# Mutating a nanobody against Netrin-G2-like

Target, Netrin-G2-like: MPIEEFQDCECYGHSNRCSYIDFLNVVTCVSCKHNTRGQHCQHCRLGYYRNGSAELDDENVCIECNCNQIGSVHDRCNETGFCECREGAAGPKCDDCLPTHYWRQGCYRE

Starting nanobody, numbered sequentially: QVQLVESGGGLVQAGGSLRLSCAASGSTFVLDFMGWYRQAPGKQRELVAAIADDGKINYADSVKGRFTLSRDNAKNTVYLQMNSLKPEDTAVYYCNVFEDGSYWGQGTQVTVSS

Predicted complex (target, then binder):
């Protein structure tokens, strides 16, 4: 039987490789591209969030959070791309300061 | 490169409890598939419990109702709460994760005395 009679693994165009996971008895995508992860490359990797304007098979499906390394608590953002800011930091990427603070390798009160 | 650190094994009386932990480090992304296997002397390694990327959990029939698997995604850590332990639960317990291939811990000994 030619191999093309078997259904290919479904990875939304983010991988053409899959592997069997014995302990779950499932087939999973491996080497997911475009900053995707998961059984079908359907999730974004940590530090990325879903591009709401992209179809799941779009190579731009995951957008980097780009959290400011100094102003943010960590490099992860919510599903709309907003980072969690440290005290005094502001803005979606925590690269700005609240009005009562100024930027000097972080936000400090005036 | 994923590194696995197992803990929580030991000696316990039948009917007792233990909590195993497996922390995964060295990866910058959430590990989607994590679980526990065990191997008793002279026996084949067998699945105990595993969790998938959607949070679905599979248990071996021999441990259902006694063991509970849980995961802390923020720490990339999987836990196995083992209650009502029996002598037949005696084995080396191995943490297993999948990230473009399987990674195994070194194992932690669980011994249940009668």
């Amino acid at each position: 039987m030619p191999i093309e009679e078997f259904q290919d693994c479904e990875c939304y165009g983010h991988s053409n490789r899959c592997s069997y996971i014995d302990f779950l008895n499932v087939v999973t995508c491996v080497s997911c591209k475009h900053n995707t992860r998961g059984q079908h490359c359907q999730h974004c990797r940590l530090g990325y969030y879903r591009n709401g304007s992209a179809e799941l098979d779009d190579e731009n499906v995951c957008i980097e959070c780009n959290c400011n390394q100094i102003g943010s608590v960590h490099d992860r953002c919510n599903e709309t791309g907003f980072c969690e800011c440290r005290e005094g930091a502001a803005g979606p990427k925590c690269d700005d300061c609240l009005p009562t603070h100024y930027w000097r390798q972080g936000c400090y009160r005036e | 490169q994923v590194q696995l650190v197992e803990s929580g094994g030991g000696l316990v009386q039948a009917g007792g409890s233990l909590r195993l932990s497996c922390a995964a480090s060295g990866s910058t992304f959430v590990l989607d598939f994590m679980g526990w296997y065990r191997q008793a002397p002279g026996k084949q390694r067998e699945l105990v419990a595993a969790i998938a990327d959607d949070g679905k959990i599979n248990y071996a029939d021999s441990v259902k109702g006694r063991f509970t698997l849980s995961r802390d995604n923020a720490k990339n850590t999987v836990y196995l709460q083992m209650n009502s332990l029996k002598p037949e639960d005696t084995a080396v317990y191995y943490c297993n994760v999948f990230e473009d291939g399987s990674y195994w811990g070194q194992g932690t000994q669980v011994t249940v005395s009668s």

All structures and binding outcomes here were computed by a predictive model, and none was measured experimentally.

## CDR2 and the target's Gln39–His43 loop

Following D53E, predicted binding was essentially unaltered, and the starting design remained the parent. In CDR2, Asp53 had hydrogen-bonded to the target's Gln42 and Gln39 backbone. The longer Glu53 kept these bonds and reached target His43, but CDR1 lost contacts with target Arg45 and Gly38, perhaps offsetting the gain.

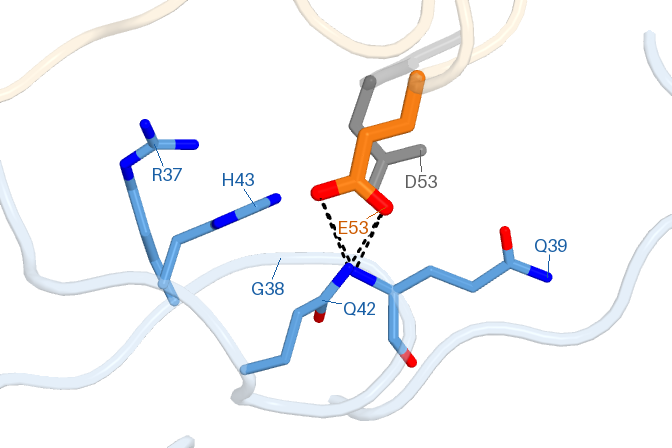
D53E near target Gln39, Gln42 and His43, with the old side chain gray, the new one orange and target residues blue. Throughout, dashed lines are the polar contacts of just the one model drawn; the text follows the consensus of the predictions, so the two can differ.

In the F33I+A50Q+D53E+I57T mutant, predicted recognition of the target was better, making it the new parent. The pose shifted. CDR1's Phe33 had spread across target Ile21, Phe23, Leu24, Thr28 and Gln39, whereas the smaller Ile33 touched Leu24 and Thr28. In CDR2, Gln50 lay against target Phe23 and Leu24 as alanine had, Glu53 bonded to Gln42 and His43, and Thr57 grazed Leu24. No single mutation could be credited.

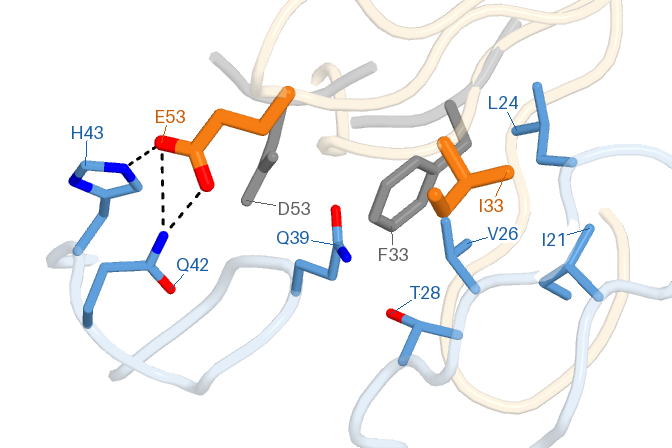
F33I and D53E, with target Leu24, Thr28, Gln42 and His43.

## The surface around target Phe23, Leu24 and Thr28

All told, the T28I+L31F+K56Y+N58Q mutant was predicted to bind far more weakly, and the model could not place it reliably. The binder's Thr28 and Leu31 had been marginal contacts, but Lys56 and Asn58 had hydrogen-bonded to the target backbone at Leu24 and Phe23, respectively. Such bonds depend on side-chain reach and angle, which the replacements may have upset.

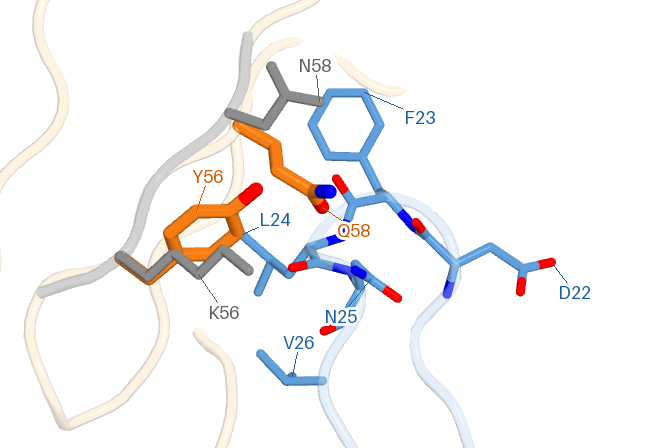
K56Y and N58Q laid onto the parent's pose, beside target Phe23, Leu24 and Val26.

With I33S+N58M+F98T, the binder's modelled grip was far worse, and its position was uncertain. Ile33 and CDR3's Phe98 had covered target Ile21, Leu24 and Thr28 between them. Small polar replacements would bury less of this surface, while methionine could not reproduce Asn58's hydrogen bond.

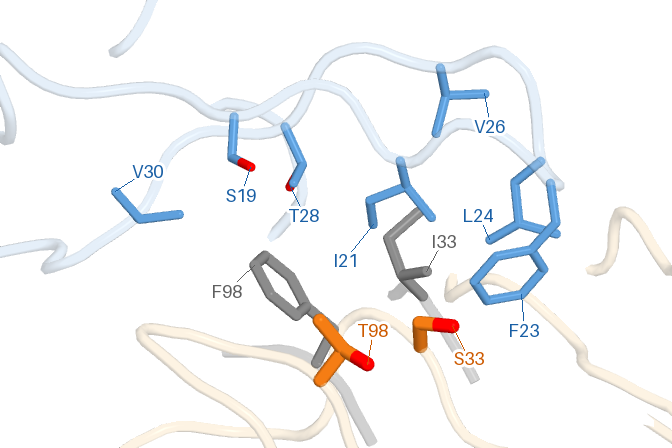
I33S and F98T near target Ile21, Leu24 and Thr28.

## Contacts across the CDRs

For F29L+I51V+D100R, predicted affinity fell steeply, leaving no dependable pose. The binder's Phe29 had rested on target Arg37 and Leu46, Ile51 had grazed Leu24, and Asp100 had met Val30. Losing the aromatic ring or reversing the CDR3 charge could each have mattered.

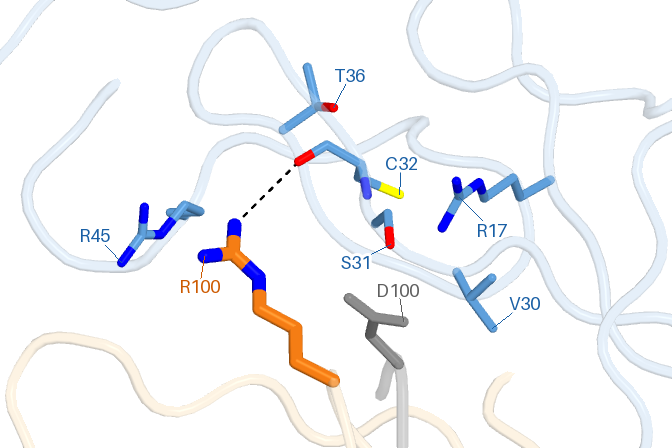
D100R near target Val30, Ser31 and Arg45.

D32T+Q50Y+A52Q+K56N rendered the binder much less sticky in the prediction, with no convincing placement. Its Asp32 had bonded to the target's Gln39 backbone, and Gln50, Ala52 and Lys56 had all bordered target Leu24. Larger residues at 50 and 52 may have crowded this area, and asparagine lacks lysine's reach.

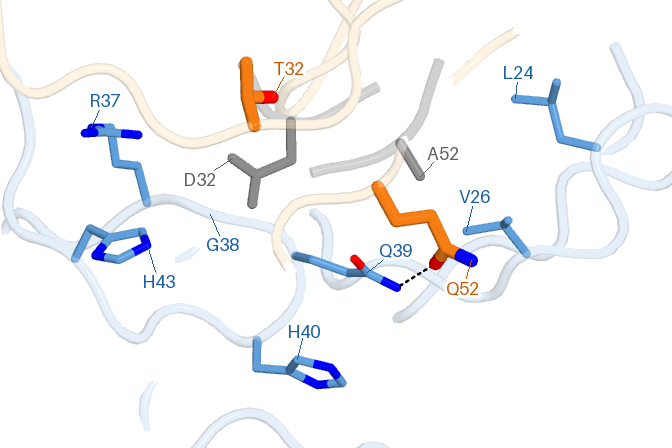
D32T and A52Q near target Leu24, Gly38 and Gln39.

Following L31I+A52I+D100S, predicted binding was greatly reduced and the pose was unresolved. The binder's Leu31 and Ala52 had only brushed the target, while Asp100 had rested on target Val30. Bulk at 52 and the loss of Asp100 were plausible causes, but could not be separated.

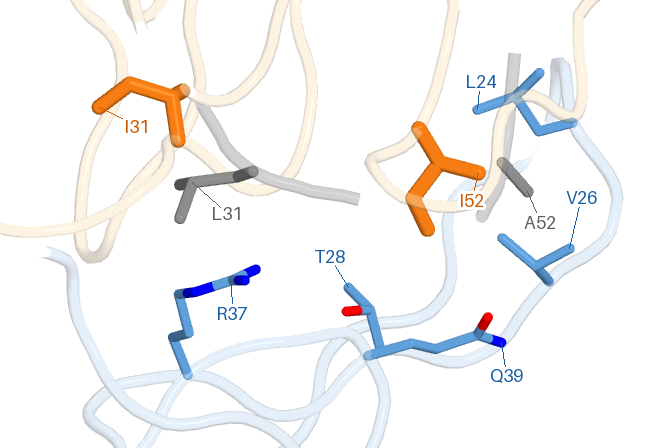
A52I and L31I near target Leu24, Arg37 and Gln39.

In the I33T mutant, predicted recognition was poorer. Ile33 had packed against target Leu24 and Thr28, whereas Thr33 met Ile21 instead, and the neighbouring Asp32 lost its hold on target Gln39. Threonine is branched like isoleucine but smaller and polar, suggesting that this position needed more hydrophobic bulk.

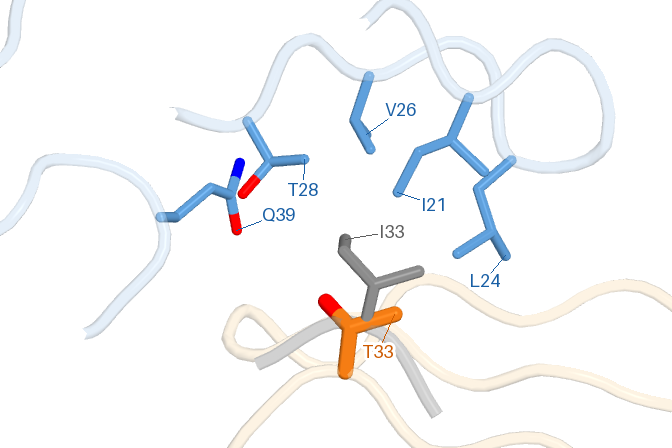
I33T among target Ile21, Leu24 and Thr28.

The I33L+K56R+F98S mutant was predicted to bind much more weakly and had no trustworthy pose. Leu33 and Arg56 preserved their predecessors' chemistry but changed their shapes beside target Leu24. Ser98 removed the ring that had covered target Ile21 and Thr28, the most drastic change, though not one tested alone.

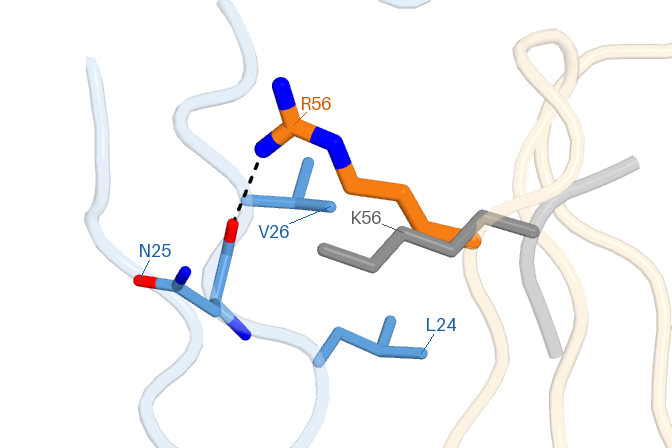
K56R beside target Leu24, Asn25 and Val26.

## CDR3 and the neighbouring positions 32 and 50

With S102N, the modelled grip was better, and this mutant became the parent. Neither serine nor asparagine at this CDR3 position touched the target consistently, so direct contacts did not explain the gain. Elsewhere, the binder's Glu99 gained a hydrogen bond to the target's Gly38 backbone, and Asp32 exchanged its bond to Gln39 for one to target Thr28.

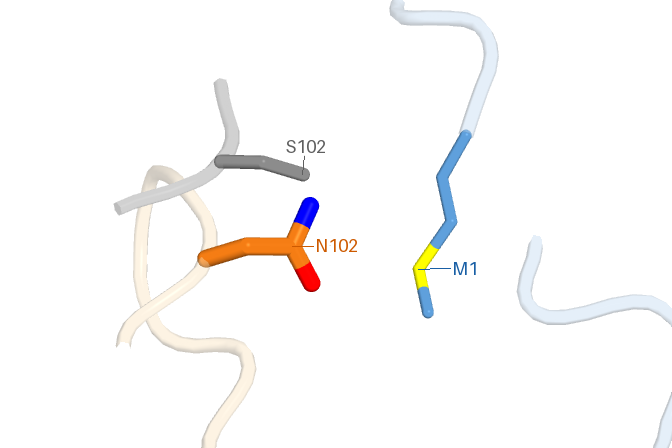
S102N, shown with target Met1.

For D32L, predicted affinity fell. Asp32 had hydrogen-bonded to target Thr28 and touched Gln39. Leucine touched both without bonding, and the binder's Glu53 lost its bond to target Gln42. A bulkier, purely nonpolar side chain probably suited this polar spot poorly.

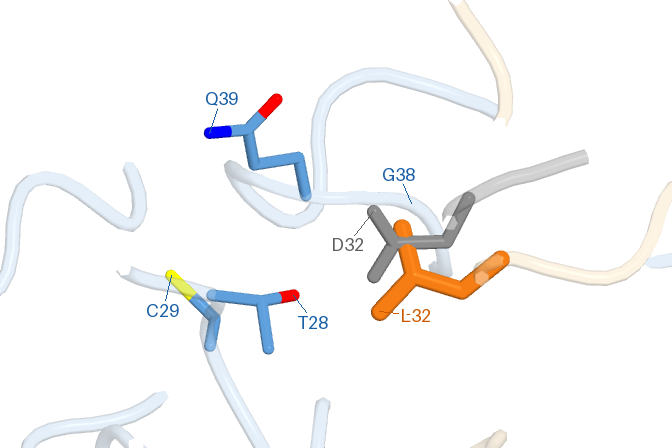
D32L beside target Thr28 and Gln39.

D100R alone made the binder far less sticky in the model. Asp100 had packed against target Val30 and bonded to the Ser31 backbone, whereas arginine only skimmed Ser31. CDR1 lost bonds to target Arg37 and Thr28, although Glu53 gained a salt bridge to Arg37. A short carboxylate can accept a backbone hydrogen bond that arginine's side chain cannot, which may explain the loss. This mutation could also have accounted for the drop with F29L+I51V+D100R.

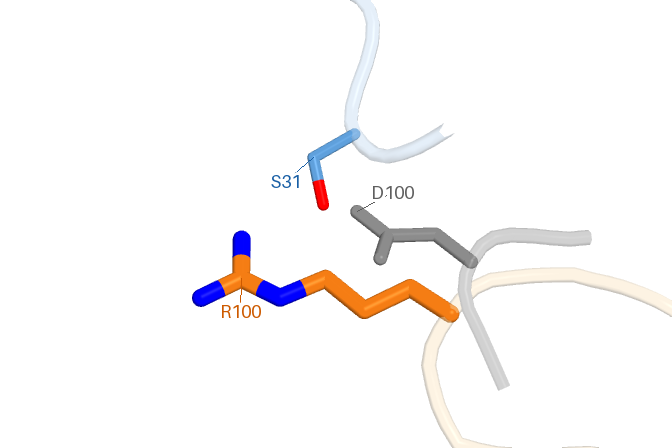
D100R beside target Ser31, with the parent laid onto the mutant's pose.

Following the reversion Q50A, predicted binding was reduced. Alanine still touched target Phe23 and Leu24, but the binder's Ile33 lost target Leu24, Lys56 lost Val26, and Asp32 lost its bond to Thr28. Glutamine's extra length may have helped seat these neighbouring residues.

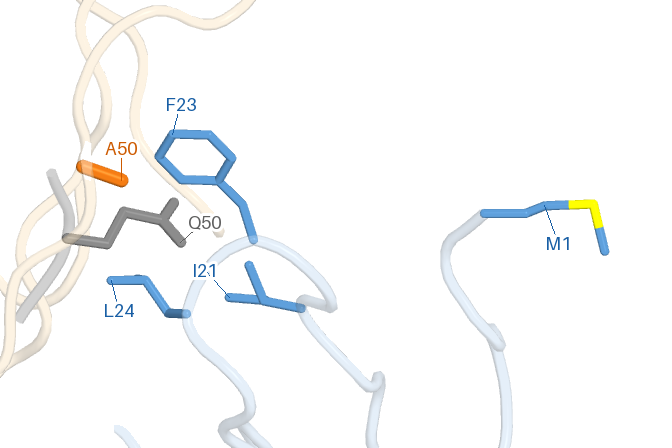
Q50A beside target Phe23 and Leu24.

## CDR1, CDR3 and the target's Ile21 and Arg37

In the G26A+F29I+I33R+N102F mutant, predicted recognition was far poorer, with no reliable placement. The binder's Gly26, Phe29 and Asn102 had made little or no steady contact, while Ile33 had rested on target Leu24. A long, charged arginine there was a likely culprit, although the other mutations could have altered loop shapes.

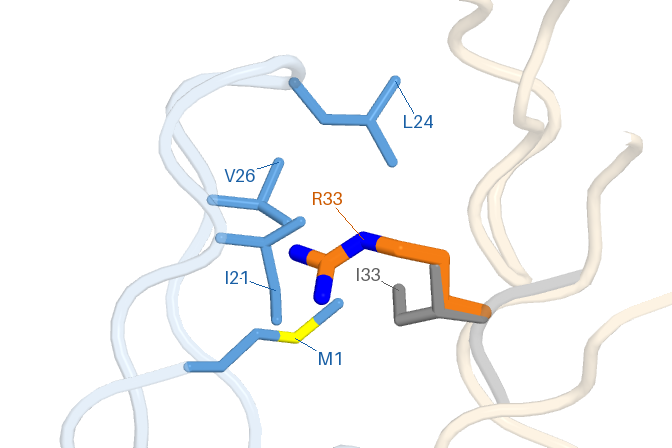
I33R laid onto the parent's pose, near target Ile21, Leu24 and Val26.

Overall, the N58S+F98Y+E99P mutant was predicted to bind more weakly. Ser58 preserved Asn58's bond to the target's Phe23 backbone. However, Tyr98 retained only target Ile21 from Phe98's broad footprint, and Pro99 lost Glu99's salt bridge to target Arg37 and its bond to Gly38. Asp32 picked up a salt bridge to Arg37, but the CDR3 losses apparently outweighed it.

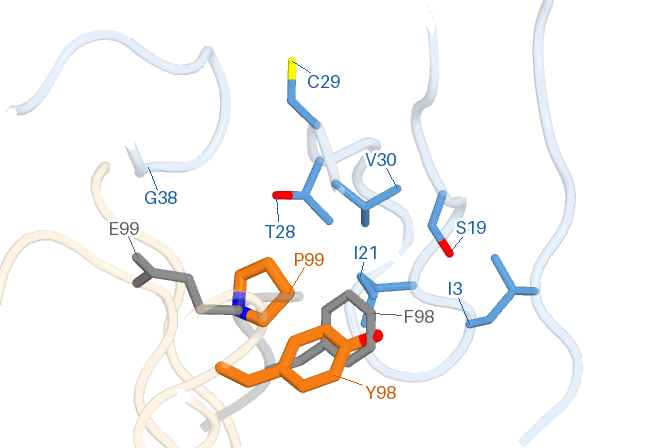
F98Y and E99P near target Ile21, Thr28, Val30 and Gly38.

With D32T+M34V+E99D, the modelled grip was better, and the mutations were carried forward. Asp99 kept glutamate's salt bridge to target Arg37 and its bond to the Gly38 backbone, using a shorter side chain. Position 34 made no steady contact before or after. Thr32 gave up the bond to target Thr28 and merely brushed the Arg37–His43 loop, so that bond was evidently dispensable. Meanwhile, the binder's Ile33 moved from target Leu24 onto Thr28 and Gln39. The individual contributions remained unresolved.

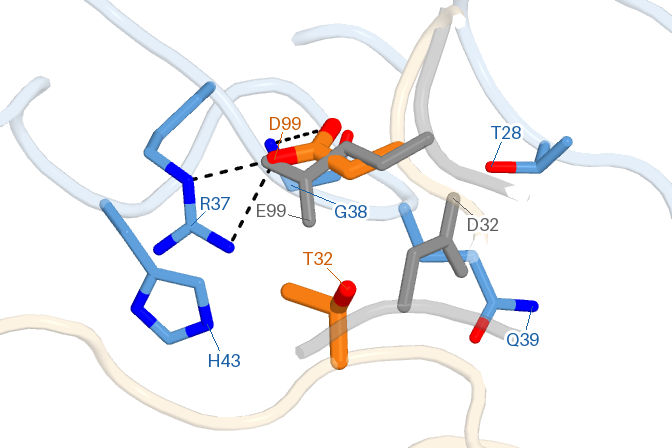
E99D and D32T near target Thr28, Arg37, Gly38 and Gln39.

## The whole interface

That last mutant, carrying D32T+F33I+M34V+A50Q+D53E+I57T+E99D+S102N, was the best design. It had a confidently modelled interface and far stronger predicted binding than the start.

Final nanobody: QVQLVESGGGLVQAGGSLRLSCAASGSTFVLTIVGWYRQAPGKQRELVAQIAEDGKTNYADSVKGRFTLSRDNAKNTVYLQMNSLKPEDTAVYYCNVFDDGNYWGQGTQVTVSS

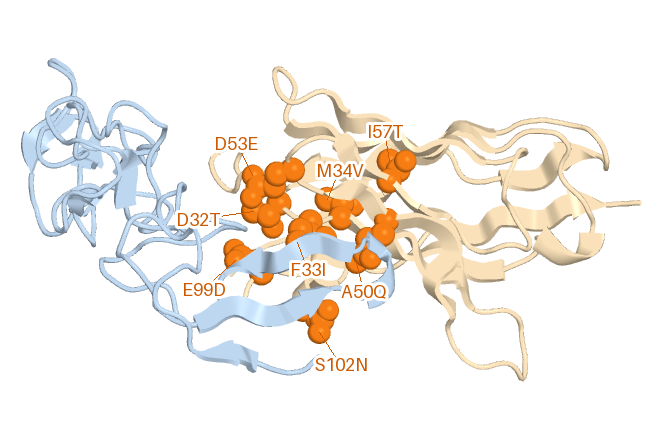
The final complex, with the target pale blue, the binder pale orange and side chains differing from the start as orange spheres.

## What this target wants from a binder

The predictions favored hydrophobic cover over the target's Ile21 and Thr28, supplied by the binder's Ile33 and Phe98. Beside target Phe23 and Leu24, they preferred glutamine to alanine at binder position 50. Lys56 and Asn58 added hydrogen bonds to the target backbone there, although neither was mutated alone.

Along the target's polar loops, the favored designs used acidic side chains: Glu53 for target Gln39, Gln42 and His43, aspartate or glutamate at 99 for Arg37 and Gly38, and Asp100 for Val30 and Ser31. Binder position 32 accommodated a small polar residue, and Asn102 helped without steady contact.

The predictions argued most clearly against arginine at 100, and also against leucine at 32, threonine at 33 and alanine at 50. Replacing Phe98, enlarging Ala52 or putting proline at 99 also looked unfavorable, but those changes were tried only alongside others.